# Editing a minibinder against a DUF1947 protein

The target was a DUF1947 domain-containing protein from the TACK group.

Target sequence: MEKLRKYKISTKESKGIIDDAMSRYPQLSSLITKRKTSLEVVDLGEAFVYLYNGLPVLVRKENFLIPFIGIIDKYGLDIPKITVDLGAVKFILNGADVMGPGVKDVDERIKEGDIVRVVAEEYNKTIALGISLRNSDKIKERGKSVRNIHHLGDRIWKSIREHITSDK

Starting binder sequence: MSKEEEVKKKLELLIDFFYRLINELGESVEVALEDLLEAVKRIAERKGIDYKDVFKEFKKEFKKFVKTLKGDDKKLFKKIEKRVNKAD

All structures and binding outcomes described here were predictions, computed rather than measured.

## Leucine 13 to phenylalanine, leucine 14 to phenylalanine, aspartate 35 to glutamate

These binder edits gave a candidate that ranked far worse than the starting design. Both new rings lay against the target's Leu86, and Glu35 gained a salt bridge to its Lys125. However, the binder's Phe17 lost contact with target residues Val89, Lys125 and Ile127, suggesting that the added bulk displaced it.

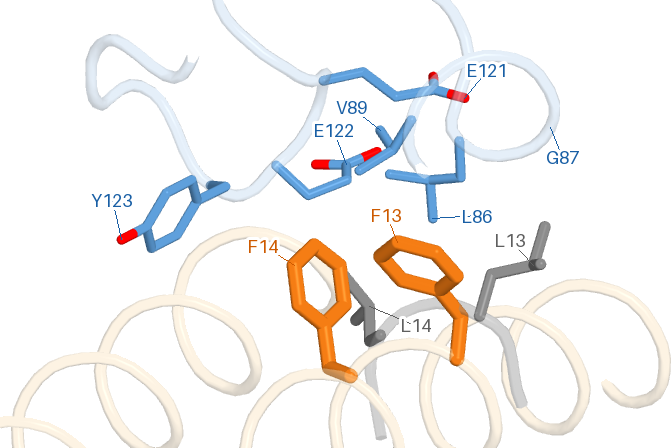
Leucine 13 and leucine 14 to phenylalanine, with old side chains in gray, new ones in orange, and target residues including Leu86, Val89 and Tyr123 in blue. Dashes in these pictures mark polar contacts in a single prediction; the text counts only contacts that most of the models share.

## Leucine 13 to serine, phenylalanine 17 to valine, arginine 20 to threonine

The modelled interaction got weaker. Phe17, on the binder's first helix, had spanned the target's Val89, Leu93, Tyr123, Lys125 and Ile127, whereas valine reached only Val89 and Tyr123. Thr20 lacked arginine's hydrogen bond to the target's Asn94. The shorter side chains probably left this largely hydrophobic surface poorly covered.

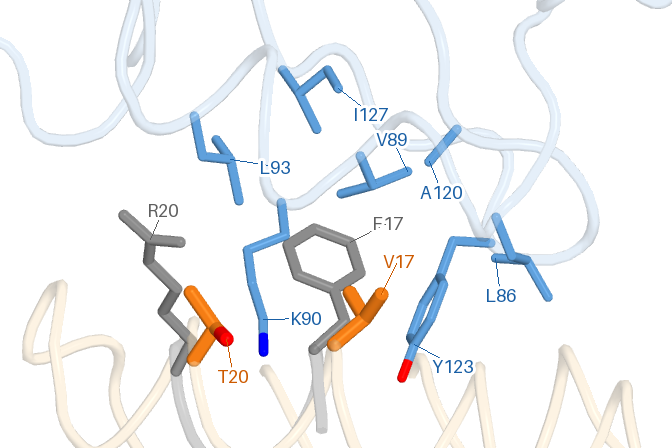
Phenylalanine 17 to valine and arginine 20 to threonine, with the target's Val89, Leu93 and Tyr123.

## Arginine 20 to methionine, leucine 25 to glutamate, arginine 42 to serine

The calculation strongly disfavored this candidate. Met20 gave up the hydrogen bond to the target's Asn94, although Ser42 still bonded to its Glu122. Glu25 took leucine's place against the target's Leu152 and Trp157. Shielding a charge from water is costly, which may explain part of the decline.

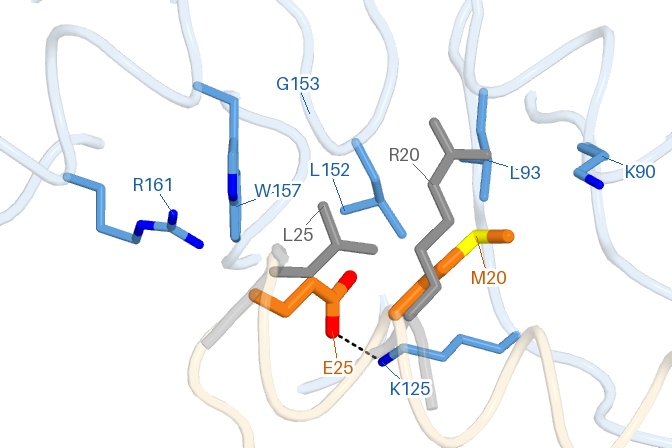
Leucine 25 to glutamate and arginine 20 to methionine, with the target's Leu93, Leu152 and Trp157.

## Phenylalanine 17 to leucine, alanine 32 to arginine, arginine 42 to tyrosine

This combination was predicted to bind more weakly. Like valine before it, Leu17 fell short of the target's Leu93, Lys125 and Ile127. On the binder's second helix, Arg32 brought a positive charge near that same lysine, and Tyr42 lost the hydrogen bond to the backbone of the target's Glu122. Any of these could have contributed.

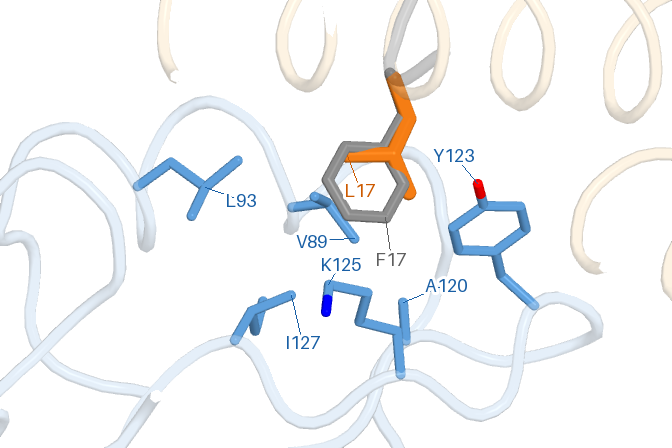
Phenylalanine 17 to leucine, among the target's Val89, Leu93, Tyr123 and Ile127.

## Lysine 10 to arginine, leucine 36 to tyrosine, isoleucine 43 to valine

The candidate ranked worse. Arg10 kept lysine's salt bridges to the target's Glu121 and Glu122 and also reached Asp85, while Tyr36 and Val43 retained their predecessors' partners. The binder's Phe17 slipped off the target's Lys125, but the contacts offered no clear explanation.

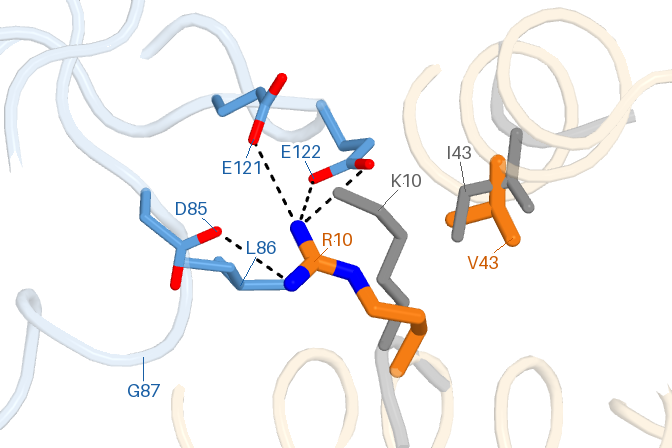
Lysine 10 to arginine and isoleucine 43 to valine, with the target's Asp85, Glu121 and Glu122.

## Glutamate 27 to aspartate, aspartate 35 to tyrosine, leucine 36 to lysine

Together these edits were predicted to impair binding severely. In the binder's loop, Asp27 preserved the salt bridge to the target's Lys125. Tyr35 stayed against the target's Tyr123, but Lys36 only grazed that ring, where leucine had rested on it. Trading a hydrophobic contact for a charge was a plausible cause.

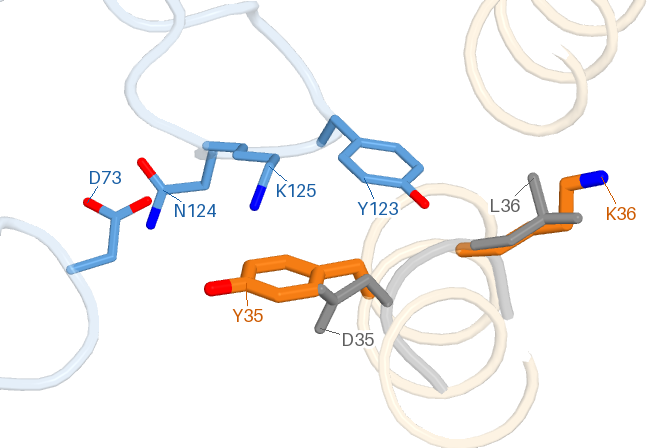
Aspartate 35 to tyrosine and leucine 36 to lysine, with the target's Tyr123 and Lys125.

## Leucine 14 to phenylalanine, alanine 32 to asparagine, isoleucine 43 to methionine

This set was disfavored by the calculation. Phe14 kept the target's Leu86 but exchanged Tyr123 for Glu122, while Asn32 and Met43 made only glancing contacts. The binder's Lys10 also lost its hold on Leu86 and Glu122. Phenylalanine at position 14 may again have disturbed a neighbor.

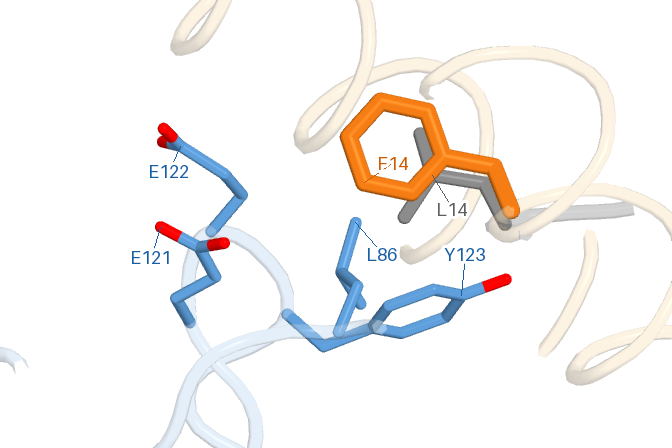
Leucine 14 to phenylalanine, beside the target's Leu86, Glu122 and Tyr123.

## Phenylalanine 18 to tryptophan, arginine 20 to isoleucine, leucine 21 to tyrosine

Weaker binding was predicted. Trp18 settled against the target's Tyr123, and Tyr21 added contacts with its Asp73 and Leu152. Yet Ile20 could not hydrogen-bond to the target's Asn94, and the binder's Glu27 lost its salt bridge. The larger aromatic side chains apparently did not compensate.

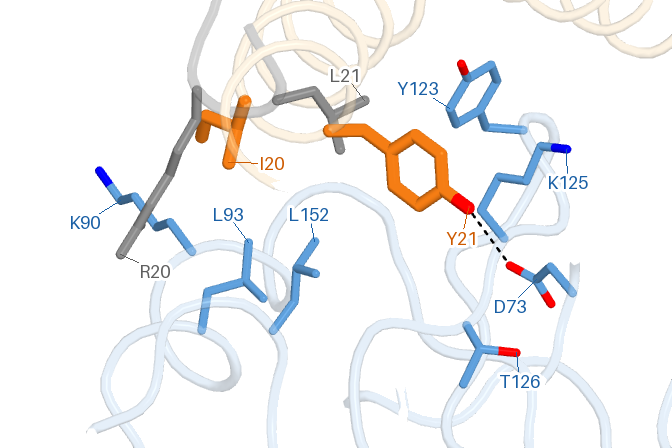
Leucine 21 to tyrosine and arginine 20 to isoleucine, with the target's Asp73, Leu93, Tyr123 and Lys125.

## Leucine 25 to glutamine, glutamate 27 to glutamine, arginine 42 to tryptophan

The modelled interaction became much weaker than that of the starting design, still the running best. Gln25 gained hydrogen bonds to the target's Gly153, Trp157 and Arg161. However, neutral Gln27 lost the salt bridge to the target's Lys125, and Trp42 hardly met its Glu122. New hydrogen bonds often merely replace bonds to water, so the gains may have been worth little.

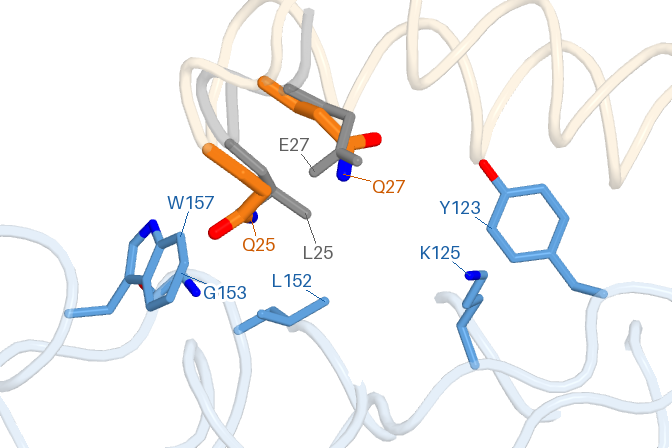
Leucine 25 and glutamate 27 to glutamine, with the target's Lys125, Leu152 and Trp157.

## Lysine 9 to arginine, leucine 25 to isoleucine, aspartate 35 to asparagine

This candidate ranked better and became the running best, with all three edits carried forward. Ile25 kept leucine's contacts with the target's Leu152 and Trp157 and added a backbone hydrogen bond to the latter. Asn35 remained on the target's Tyr123, and position 9 had no lasting contact before or after. The binder's Phe17 shifted from the target's Lys125 to Ala120. A snugger hydrophobic fit may have helped, though no edit was tested alone.

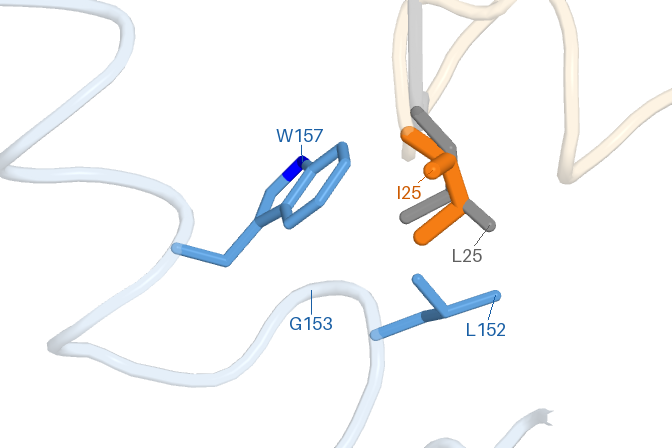
Leucine 25 to isoleucine, beside the target's Leu152, Gly153 and Trp157.

## Leucine 14 to isoleucine, leucine 21 to glycine, alanine 32 to glycine

Against the new running best, these edits were predicted to impair binding. Ile14 and Gly32 preserved the earlier contacts, but Gly21 had no side chain to lay against the target's Tyr123 and Lys125. Glycine also tends to loosen helices, a possible further cost.

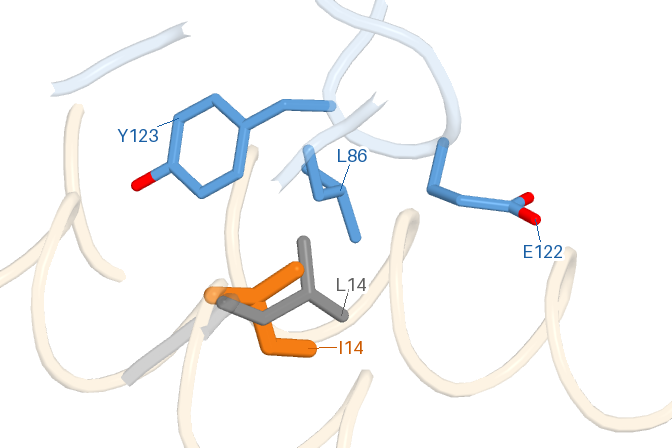
Leucine 14 to isoleucine, with the target's Leu86, Glu122 and Tyr123.

## Leucine 13 to valine, phenylalanine 18 to tyrosine, asparagine 35 to leucine

The result ranked far worse. Val13 still met the target's Leu86, and Leu35 its Tyr123. That tyrosine gained backbone hydrogen bonds from the binder's Leu14 and Tyr18 but lost the bond from Ala32. The binder's Phe17 and Arg20 parted from the target's Ala120 and Lys90, respectively. These shifts did not readily explain so large a drop.

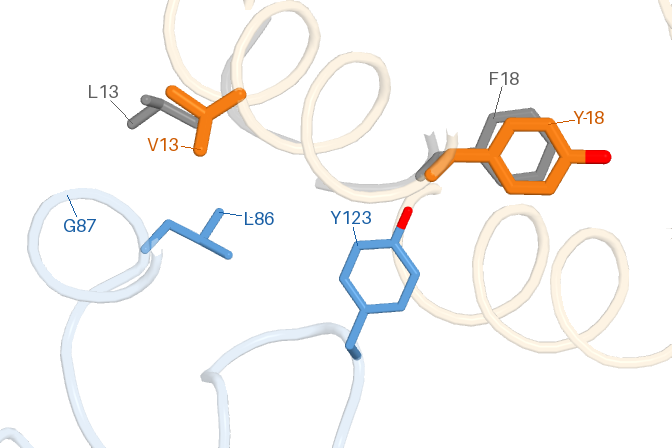
Leucine 13 to valine and phenylalanine 18 to tyrosine, with the target's Leu86, Gly87 and Tyr123.

## Leucine 14 to methionine, isoleucine 25 to tyrosine, glutamate 27 to serine

The calculation disfavored this combination. Met14 kept leucine's partners, and Tyr25 spread onto the target's Leu93 and Gly153 but lost the backbone bond to Trp157. Ser27 replaced the salt bridge to the target's Lys125 with a hydrogen bond to Asp167. Broader contact seemingly did not repay those losses.

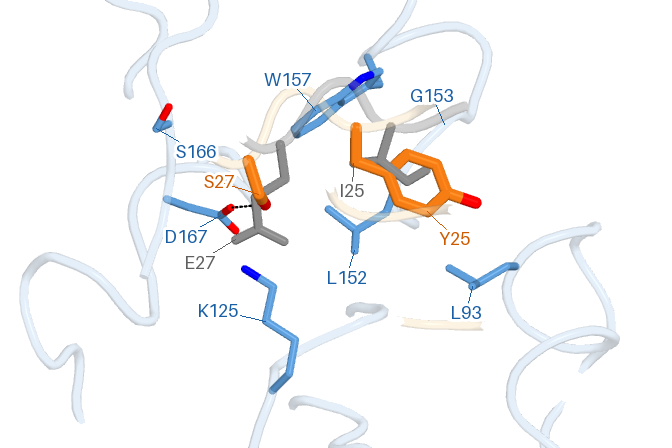
Isoleucine 25 to tyrosine and glutamate 27 to serine, with the target's Lys125, Leu152, Trp157 and Asp167.

## Leucine 13 to histidine, glutamate 27 to aspartate, leucine 36 to isoleucine

This candidate was predicted to bind more tightly, and all three edits joined the running best. His13 covered the target's Leu86 and Gly87, where leucine in the previous running best met only Leu86. Asp27 kept the salt bridge to the target's Lys125, which the binder's Phe17 touched again. These contacts may have outweighed Ile36 drawing away from the target's Tyr123 and Lys10 releasing its Leu86 and Glu122. Asp27 had also appeared in a strongly disfavored candidate, a reminder that a group's outcome says little about any single edit.

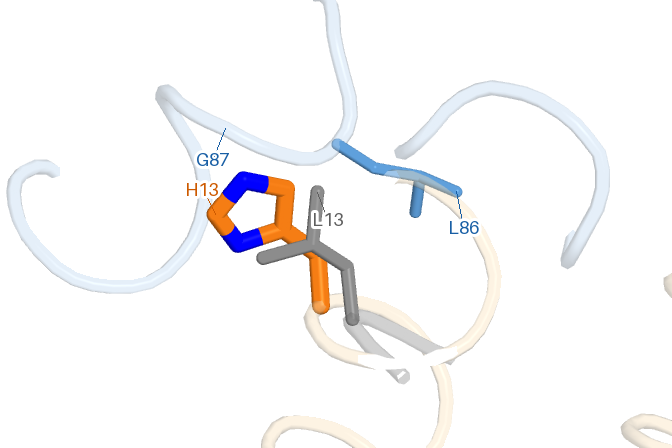
Leucine 13 to histidine, beside the target's Leu86 and Gly87.

## Aspartate 27 to glutamate, arginine 42 to threonine, arginine 46 to histidine

The modelled interaction was essentially unchanged, and the edits were not kept. At the target's Glu122, Thr42 lost a hydrogen bond and His46 replaced a salt bridge with a hydrogen bond, but the binder's Lys10 regained its own salt bridge. Glu27 added a hydrogen bond to the target's Tyr123. Gains and losses may have cancelled.

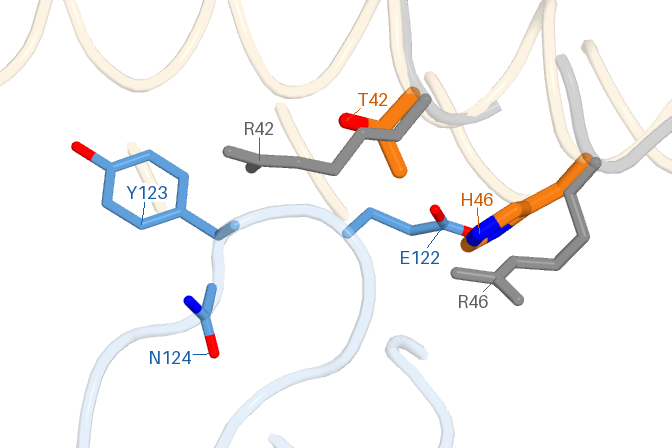
Arginine 42 to threonine and arginine 46 to histidine, with the target's Glu122, Tyr123 and Asn124.

## What this target wants from a binder

The best design overall carried lysine 9 to arginine, leucine 13 to histidine, leucine 25 to isoleucine, glutamate 27 to aspartate, aspartate 35 to asparagine and leucine 36 to isoleucine. It ranked better than the start, and its interface was predicted with confidence.

Final binder sequence: MSKEEEVKRKLEHLIDFFYRLINEIGDSVEVALENILEAVKRIAERKGIDYKDVFKEFKKEFKKFVKTLKGDDKKLFKKIEKRVNKAD

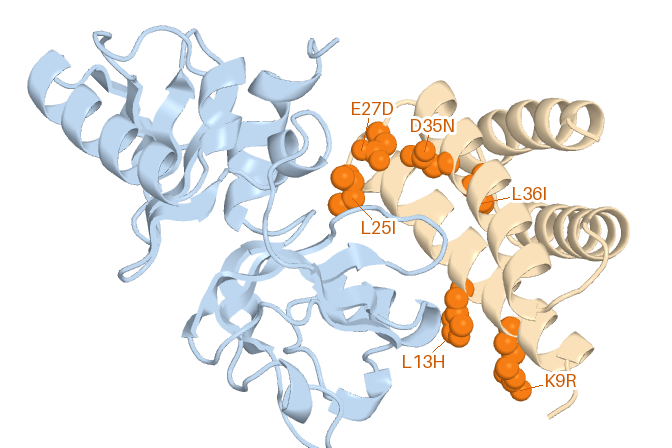
The final complex, with the target in pale blue, the binder in pale orange, and side chains that differ from the start as orange spheres.

The predictions favored a hydrophobic face on the binder's first helix: Phe17 across the target's Val89, Leu93, Tyr123 and Ile127, flanked by the binder's Leu14 and Leu21. At the edges, they favored His13 on the target's Leu86 and Gly87, Arg20 bonding to its Lys90 backbone and Asn94, and aliphatic Ile25 against its Leu152 and Trp157.

They also favored complementary charges around this core, with an acid at binder position 27 for the target's Lys125, Lys10 for its Asp85 and Glu121, and Arg42 and Arg46 for its Glu122. Those two arginines appeared replaceable in one combination. Beside the target's Tyr123, the preferred design used the modestly sized Ala32, Asn35 and Ile36.

The calculation disfavored candidates that shrank binder positions 17 or 21, put phenylalanine at 14, replaced Arg20, neutralized 27, placed a polar side chain at 25, or added positive charge at 32 or 36. Because edits always came in groups, each of these preferences remains an inference.